Residue replacements in a nanobody designed against Campylobacter Cys-tRNA(Pro)/Cys-tRNA(Cys) deacylase

The target was Cys-tRNA(Pro)/Cys-tRNA(Cys) deacylase from Campylobacter.

Target sequence: MSHKTNAARFLDELGINYELKSYKVDPERIDAVHIAEDAGLDITQVYKTIVCKADNEFVVACLQGDLSLNLKELAKIAGAKRCELIAIKDLPKITGYIRGGCSPLAMKRKFRTFIDNKALLNDKIYISAGIRGLQIFLSSKDLAKATDALFCDISQA

Starting nanobody, numbered sequentially along the chain: EVQLVESGGGLVQPGGSLRLSCAASGFVFGISIVGWFRQAPGQEREFVALIRWRDGGTDYSDSARGRFTISRDNAKNTVYLQMNSLKPEDTGVYFCAAVVVSPGSSRRGEAYWGQGTQVTVSS

The predicted pose of the binder on its target:
């Protein structure tokens, strides 16, 4: 029997259209750049989900997989004095997801979510479906609706 | 009202060059990014290049990297795409696109698209 992930089920409940893309998991290469390579995807459409702590608040950032998160800009936009990446070991407890399978959708709790402005120039983007080996392909604007996210300038080369 | 006007398209032989311009006007708030996209008949629009206003950082598609250069003139709010070593596969309508941000705490981005300029690479 096939099983829908929590992220995909969340989109179904909202009536949001999406497609699923499977890829072979290489356990030594689970970052977005290598996922794009292995799945034959355009890296400019593959988005990674990063969880940060902005002062006393956890926040979620979505940006193109080969770009770096601008923590100073994210802090400014979040109204925080300081913003830092969370430790990878804490990701499952905070979000319910593991590295390489972190979706901005259907986390254990609702967190403020920020999507890099470059996503507005893509009709659709790939994000994790919440497990390694599966991507969701959907409208960037629909992702913003599903997560109540703001489009912001949060990336850097 | 934000407007983006592309120019510089035309017919060129393989191996030739063209310089596209995108003039942005009518915005009240700051530019976040400006990019170039292209679309051949019967195909989806694809990314070509972009430039980030905050730091001048650039990004290119694999097909554009090494042959195309995006640049800006902040004083004129104009972005250029220098296209060298053109191939028949580069044929299509080239669209300028910009994300403009609103001021204040929201800093909400909004995308705008130009009408496109035709580039044809043929002998």
């Amino acid at each position: 029997m096939s099983h829908k992930t929590n992220a995909a089920r969340f989109l179904d409940e909202l009536g949001i259209n999406y497609e699923l893309k499977s890829y072979k998991v290489d356990p030594e290469r689970i970052d977005a750049v290598h996922i794009a390579e292995d799945a034959g995807l355009d890296i400019t459409q593959v988005y990674k989900t990063i969880v940060c702590k902005a002062d006393n608040e956890f926040v979620v950032a979505c940006l193109q997989g080969d770009l770096s998160l601008n923590l100073k800009e994210l802090a400014k936009i979040a109204g925080a004095k300081r913003c830092e990446l969370i430790a990878i070991k804490d990701l499952p407890k905070i979000t319910g997801y593991i590295r390489g399978g972190c979706s901005p959708l259907a986390m254990k709790r609702k967190f403020r979510t920020f999507i890099d402005n470059k996503a507005l120039l893509n009709d659709k983007i790939y994000i994790s479906a919440g497990i390694r080996g599966l991507q969701i392909f959907l409208s960037s604007k629909d992702l913003a609706k599903a997560t109540d996210a703001l489009f912001c300038d949060i990336s850097q080369a | 009202e934000v407007q983006l006007v592309e120019s510089g398209g035309g017919l060129v032989q393989p191996g030739g060059s063209l310089r596209l311009s995108c003039a942005a006007s009518g915005f009240v708030f700051g530019i976040s990014i400006v990019g170039w996209f292209r679309q051949a008949p019967g195909q989806e629009r694809e990314f070509v290049a972009l430039i980030r206003w905050r730091d001048g950082g650039t990004d290119y598609s694999d097909s554009a990297r090494g042959r195309f250069t995006i640049s800006r003139d902040n004083a004129k709010n104009t972005v250029y795409l220098q296209m060298n070593s053109l191939k028949p596969e580069d044929t299509g309508v080239y669209f300028c696109a910009a994300v403009v941000v609103s001021p204040g705490s929201s800093r909400r981005g909004e995308a705008y698209w130009g009408q496109g300029t035709q580039v044809t690479v043929s002998s």

All structures and shifts in binding described here came from computation, and none was measured.

(1) The first candidate carried R52Q in CDR2 of the starting nanobody, the initial incumbent. Arg52 had formed a hydrogen bond with target Ser155. The candidate came out behind in the prediction. Gln52 hydrogen-bonded to target Asp153 and the Ser155 backbone, but binder Asp59 lost its salt bridge to target Lys118. That loss, or the removal of positive charge near Asp153, may have outweighed the new bonds.

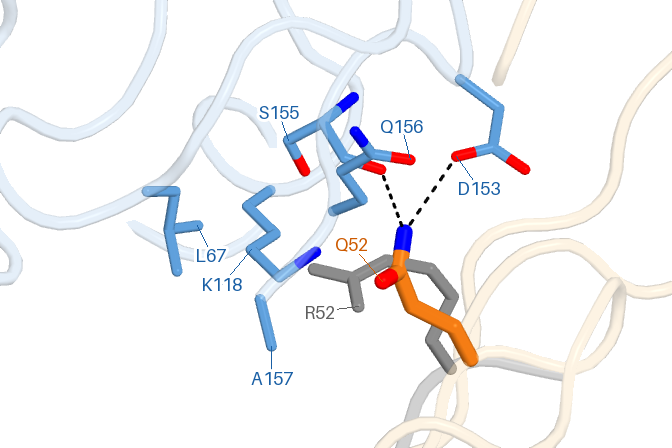
R52Q, with the old side chain in gray, the new one in orange and target residues, including Lys118, Asp153 and Ser155, in blue. These views use one predicted model apiece and draw its polar contacts as dashes; the description keeps to bonds found in a majority of the models.

(2) R52M exchanged the same arginine, the partner of target Ser155, for a nonpolar side chain. The result was a poorer predicted binder than the incumbent. Met52 only grazed target Ser155 and Ala157, suggesting that length could not substitute for arginine's charged, hydrogen-bonding tip.

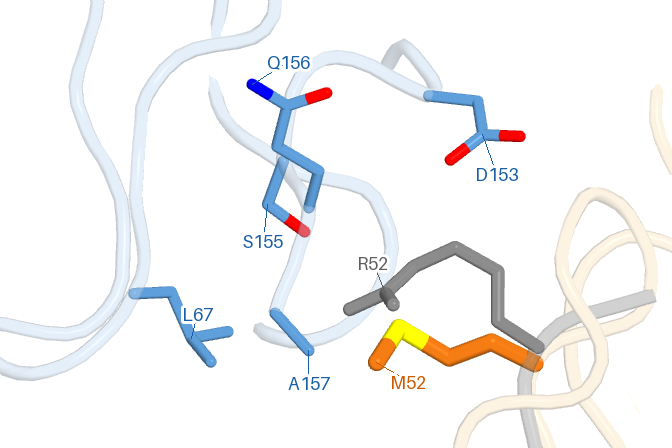
R52M beside target Asp153, Ser155 and Ala157.

(3) V99P altered a CDR3 valine that rested against target Asn117, Leu120 and Leu121. This candidate was expected to be a much weaker binder and could not be placed reliably on the target. Proline restricts the backbone and lacks an amide hydrogen, so it may have distorted the base of the loop.

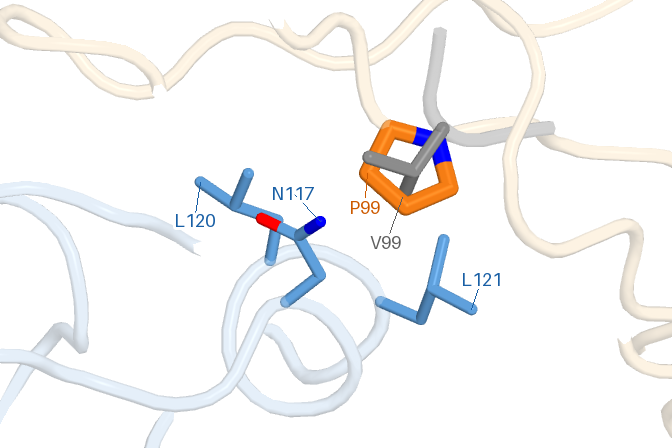
V99P with target Asn117, Leu120 and Leu121.

(4) A97K lengthened a residue at the start of CDR3 that had only brushed target Leu121. The candidate came out ahead in the prediction and became the incumbent. Lys97 packed against that leucine and hydrogen-bonded to the backbone of target Leu120, a plausible benefit of a long aliphatic stem ending in an amine. New contacts also joined binder Ser32, Leu50 and Arg54 to target Asn117, Leu121 and Glu73, respectively.

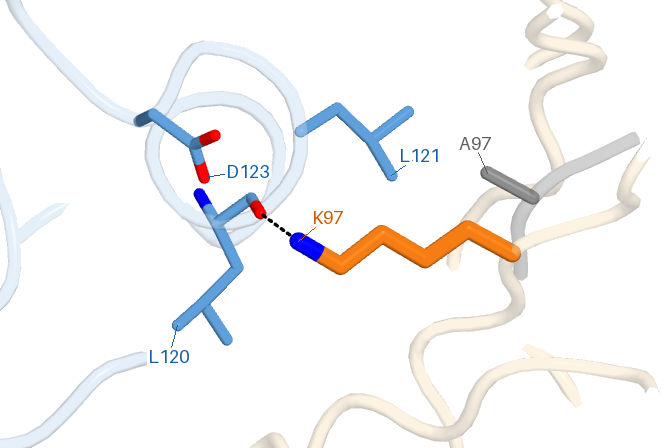
A97K near target Leu120, Leu121 and Asp123.

(5) L50P and R54Y in CDR2 were combined with K97G. Leu50 had lain against target Lys118 and Leu121, Arg54 had formed salt bridges with target Glu73 and Asp153, and Lys97 had engaged target Leu120 and Leu121. Predicted binding was far weaker, and no dependable binding arrangement emerged. Lost packing, lost charge or a disturbed backbone could each have been responsible.

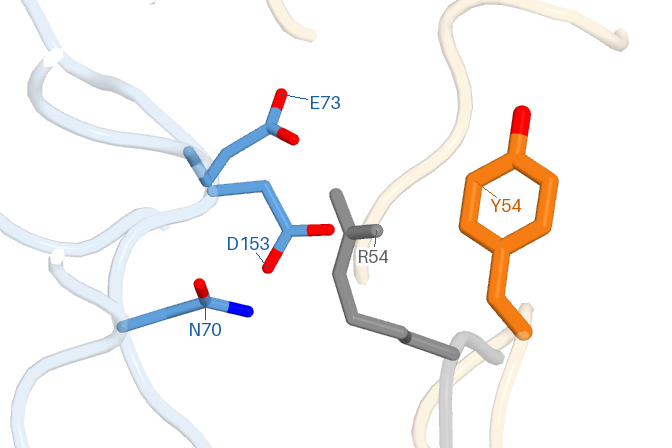
R54Y near target Glu73 and Asp153, with the variant superimposed on the earlier design's pose.

(6) S106R replaced a CDR3 serine in marginal contact with target Ile77. The candidate fell behind the incumbent in the prediction. Arg106 found no lasting partner, and binder Asp55 lost a hydrogen bond to the backbone of target Ala157. In this loop sequence, the larger side chain apparently offered nothing in return.

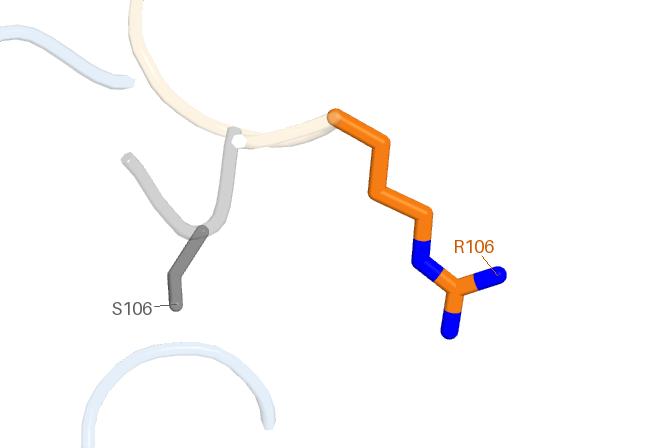
S106R, with the old binder superimposed on the new pose and no target residue near enough to draw.

(7) The next candidate combined S32P, R54N and R108N. Ser32 in CDR1 had hydrogen-bonded to target Asn117, Arg54 had paired with target Glu73 and Asp153, and Arg108 in CDR3 had skimmed target Leu150 and Phe151. It was a far poorer predicted binder. Asn108 settled against target Leu150 and binder Arg52 gained a salt bridge to target Asp116, but Pro32 and Asn54 made only faint contact. The polar bonds lost at those two positions probably mattered more than the gains.

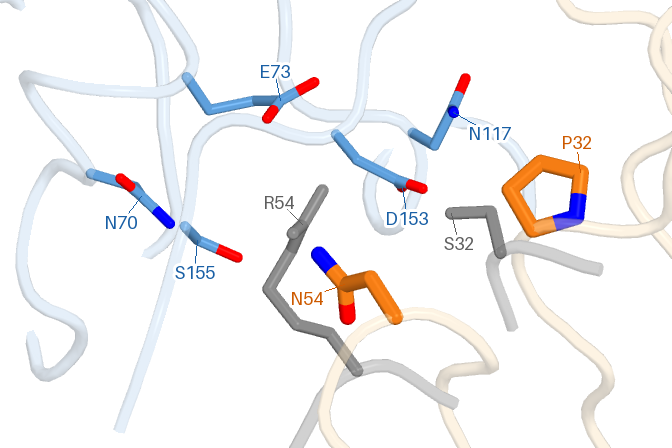
R54N and S32P with target Glu73, Asn117 and Asp153.

(8) I33A, R54K and R107Y changed all three CDRs. Ile33 had packed against target Lys118 and Leu121, Arg54 had bridged target Glu73 and Asp153, and Arg107 had lightly touched target Glu73, Phe151 and Cys152. The candidate was expected to be a weaker binder. Ala33 kept only the Leu121 contact, Lys54 had no stable partner, and Tyr107 lay against target Ile77. Reduced packing and the missing salt bridges were plausible causes, although neither was isolated.

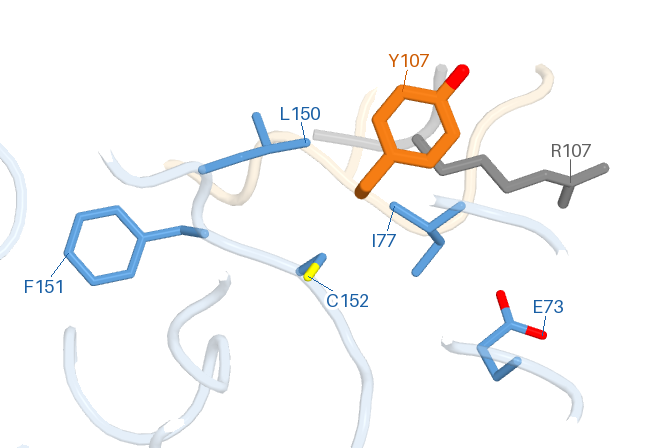
R107Y among target Glu73, Ile77, Phe151 and Cys152.

(9) R54A removed the same bridging arginine, while R108Q and E110D changed CDR3 residues that had grazed the target, the former at Leu150 and Phe151 and the latter at Leu120. In the prediction, this combination came out behind. Gln108 packed against target Leu150, Asp110 only brushed target Leu120 and Lys141, and Ala54 made no persistent contact. Leaving the target's acidic pair without Arg54 was the likeliest cost.

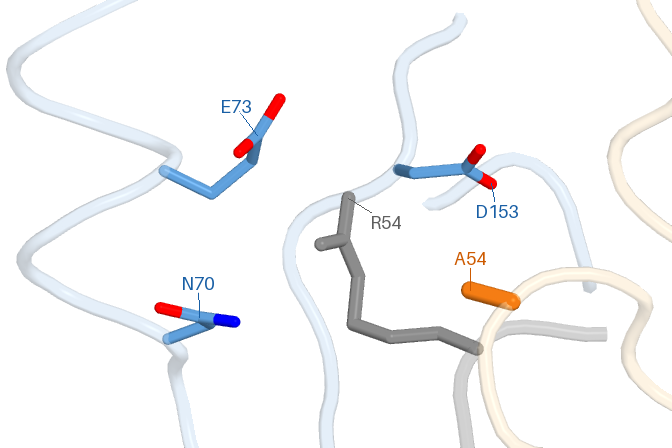
R54A with target Asn70, Glu73 and Asp153.

(10) S106R, R107Y and G109A were made together in CDR3. Ser106 and Arg107 had made only glancing contacts, whereas Gly109 had shared a backbone hydrogen bond with target Phe151. The candidate was a better predicted binder and became the incumbent, retaining Lys97. Tyr107 took over the backbone bond and packed against target Lys141, Ala144 and Phe151, Arg106 lay along target Lys145, and Ala109 touched the surface lightly. Because S106R alone and R107Y in another combination had fallen behind, the gain probably reflected a joint rearrangement of the loop.

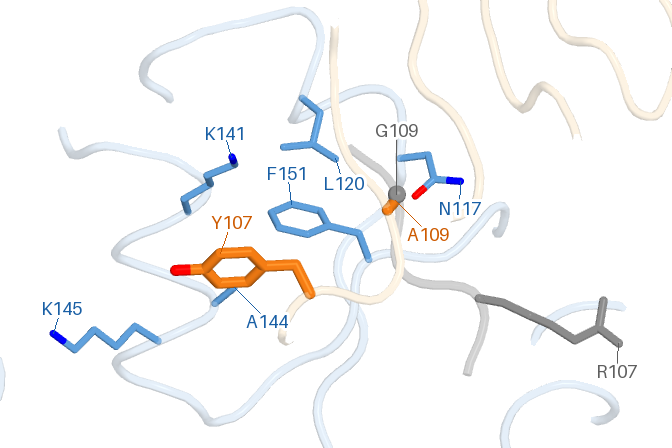
R107Y and G109A near target Lys141, Ala144 and Phe151, with the old binder superimposed on the new pose.

(11) S32Y and R106E replaced the serine bonded to target Asn117 and the arginine lying along target Lys145. The prediction put this candidate far behind the new incumbent. Tyr32 kept the packing but not the hydrogen bond, and Glu106 had no steady partner despite a charge complementary to lysine. Binder Tyr107 also lost its backbone bond and part of its packing, suggesting that CDR3 had shifted.

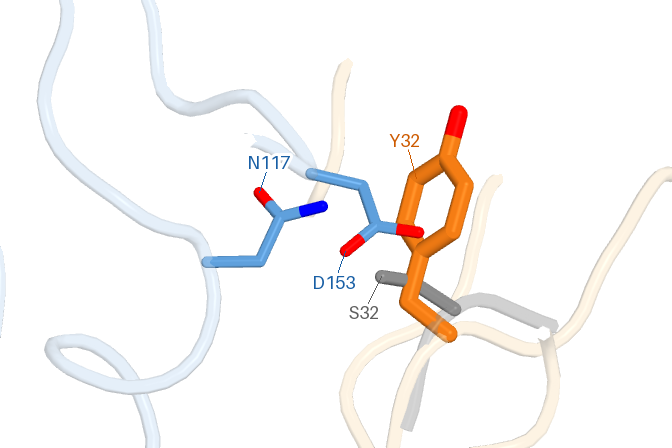
S32Y beside target Asn117 and Asp153.

(12) R54A was paired with E110Y. In the incumbent, Arg54 contacted target Glu73, Asp153 and the Ser155 backbone, and Glu110 formed a salt bridge with target Lys141. Much weaker binding was predicted. Both new side chains made only marginal contact, and binder Tyr107 moved its packing to target Ile77 and Cys152. Losing salt bridges in both loops, together with this displacement, probably explained the decline.

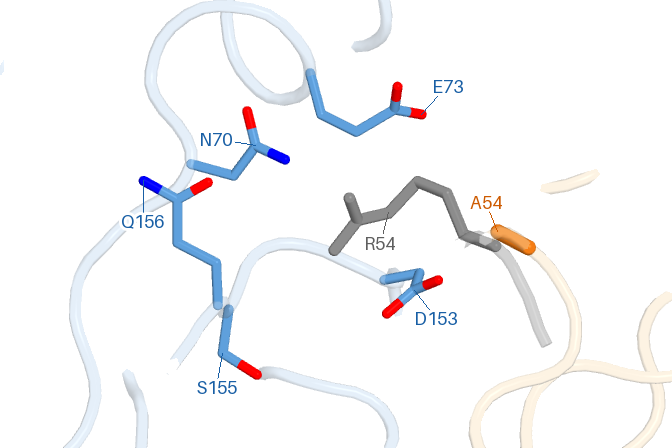
R54A near target Glu73, Asp153 and Ser155.

(13) L50I and R108K were chemically conservative replacements. Leu50 had touched target Lys118 and Leu121, and Arg108 had rested on target Leu150. The pair gave a poorer predicted binder. Ile50 retained only the Lys118 contact, Lys108 had no lasting one, and binder Tyr107 and Glu110 lost their interactions with target Lys141. Side-chain shape therefore seemed to matter at one or both positions.

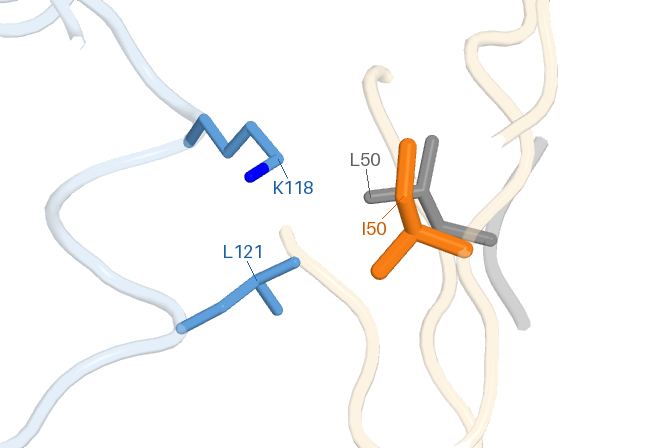
L50I with target Lys118 and Leu121.

(14) R54K and Y107G replaced the arginine facing target Glu73, Asp153 and Ser155 and the tyrosine seated against target Lys141, Ala144 and Phe151. This candidate came out far behind in the prediction. Lys54 formed a salt bridge to Glu73 alone, and Gly107 made no stable contact. Removing the ring probably cost packing and loosened the loop, while lysine could not reproduce arginine's spread of bonds.

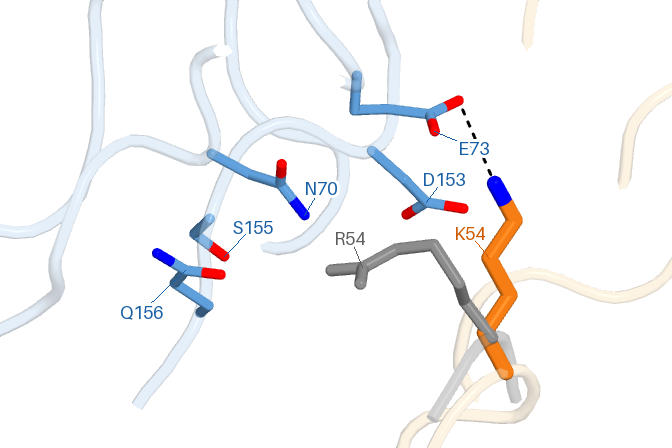
R54K beside target Glu73, Asp153 and Ser155.

(15) R54H, V99P and Y107F altered those same two residues and the valine covering target Asn117, Leu120 and Leu121. The candidate was expected to be a far weaker binder, and its position on the target was uncertain. V99P alone had behaved similarly and may have sufficed, so the result did not show whether binder Tyr107 needed its hydroxyl group.

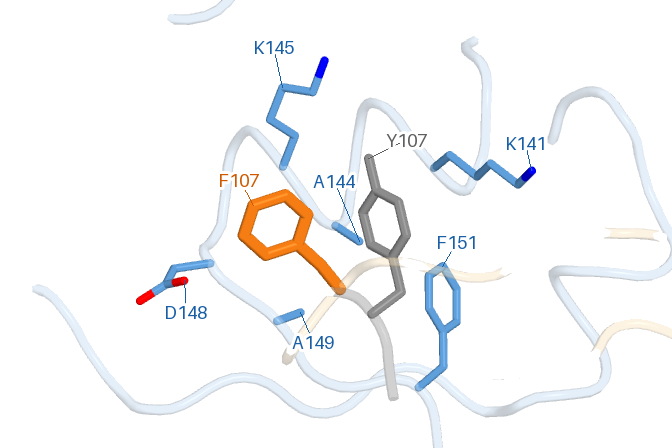
Y107F among target Lys141, Ala144, Lys145 and Phe151.

(16) R54K and Y107G, again removing the partners of target Asp153 and Phe151, were joined by A109I. Ala109 had lightly touched target Asn117, Leu120 and Phe151. The outcome was a much poorer predicted binder, with no trustworthy model of the complex. The first two replacements had already fallen far behind together, leaving the effect of isoleucine unresolved.

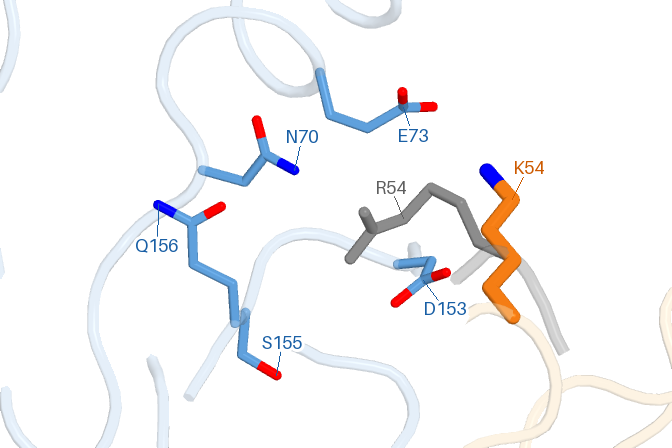
R54K with target Asn70, Glu73 and Asp153.

(17) K97A and G104R both lay in CDR3. Lys97 had hydrogen-bonded to the backbones of target Leu120 and Leu121 and formed a salt bridge with target Asp123, while Gly104 had no regular contact. Expected to be a stronger binder, this candidate became the incumbent. Ala97 simply packed against target Leu121, and Arg104 found no steady partner. Binder Ile33 and Phe47 gained packing, whereas binder Ser32, Leu50 and Arg54 lost some. The contacts did not explain the improvement, and neither replacement could be credited alone.

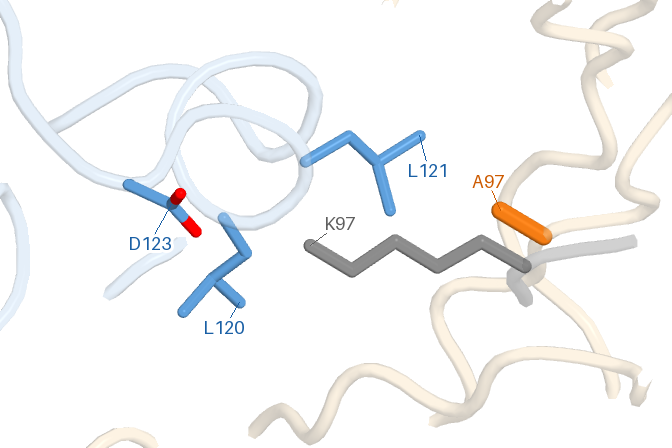
K97A near target Leu120, Leu121 and Asp123.

(18) Y107V shortened the side chain that packed against target Lys141, Ala144 and Phe151. The candidate came out behind the incumbent in the prediction. Val107 kept neither that packing nor the backbone bond to Phe151, and binder Arg52 lost its packing against target Gln156. This single replacement suggested that the ring helped hold the loop's backbone in place.

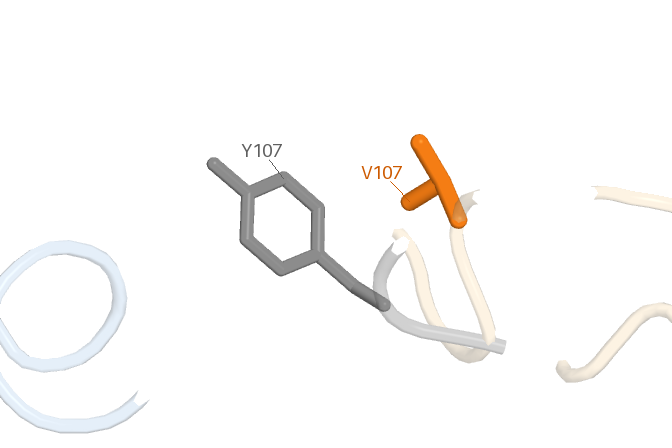
Y107V, with the old binder superimposed on the new pose and no target residue within drawing range.

Candidate 17 was the best design overall and a far better predicted binder than the start, with a confidently modelled interface. It carried G104R, S106R, R107Y and G109A, position 97 having returned to alanine.

Final sequence: EVQLVESGGGLVQPGGSLRLSCAASGFVFGISIVGWFRQAPGQEREFVALIRWRDGGTDYSDSARGRFTISRDNAKNTVYLQMNSLKPEDTGVYFCAAVVVSPRSRYRAEAYWGQGTQVTVSS

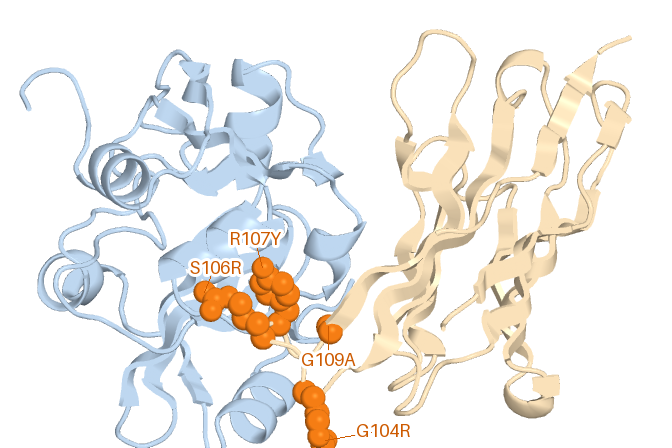
The final complex, with the target in pale blue, the binder in pale orange and side chains that differ from the start as orange spheres.

The predictions favored a binder that covered the target's helical patch of Asn117, Lys118, Leu120 and Leu121 with nonpolar side chains. Binder Ile33, Leu50, Ala97, Val99 and Ala111 did so together with framework Phe37, Phe47 and Trp113. Binder Ser32 added a hydrogen bond to target Asn117, and binder Asp59 a salt bridge to target Lys118. In CDR2, arginines were favored at positions 52 and 54, facing the target region around Glu73, Asp153 and Ser155. Every candidate lacking Arg54 fell behind, although that residue was never replaced alone.

In CDR3, the predictions favored Tyr107 against target Lys141, Ala144 and Phe151, in a loop that also carried Arg106 and Ala109. Nearby, binder Arg108 lay on target Leu150 and binder Glu110 paired with target Lys141. They disfavored proline at binder position 99, glutamine or methionine at 52, and small side chains at 107. Even conservative exchanges at 50 and 108, made together, weakened predicted binding.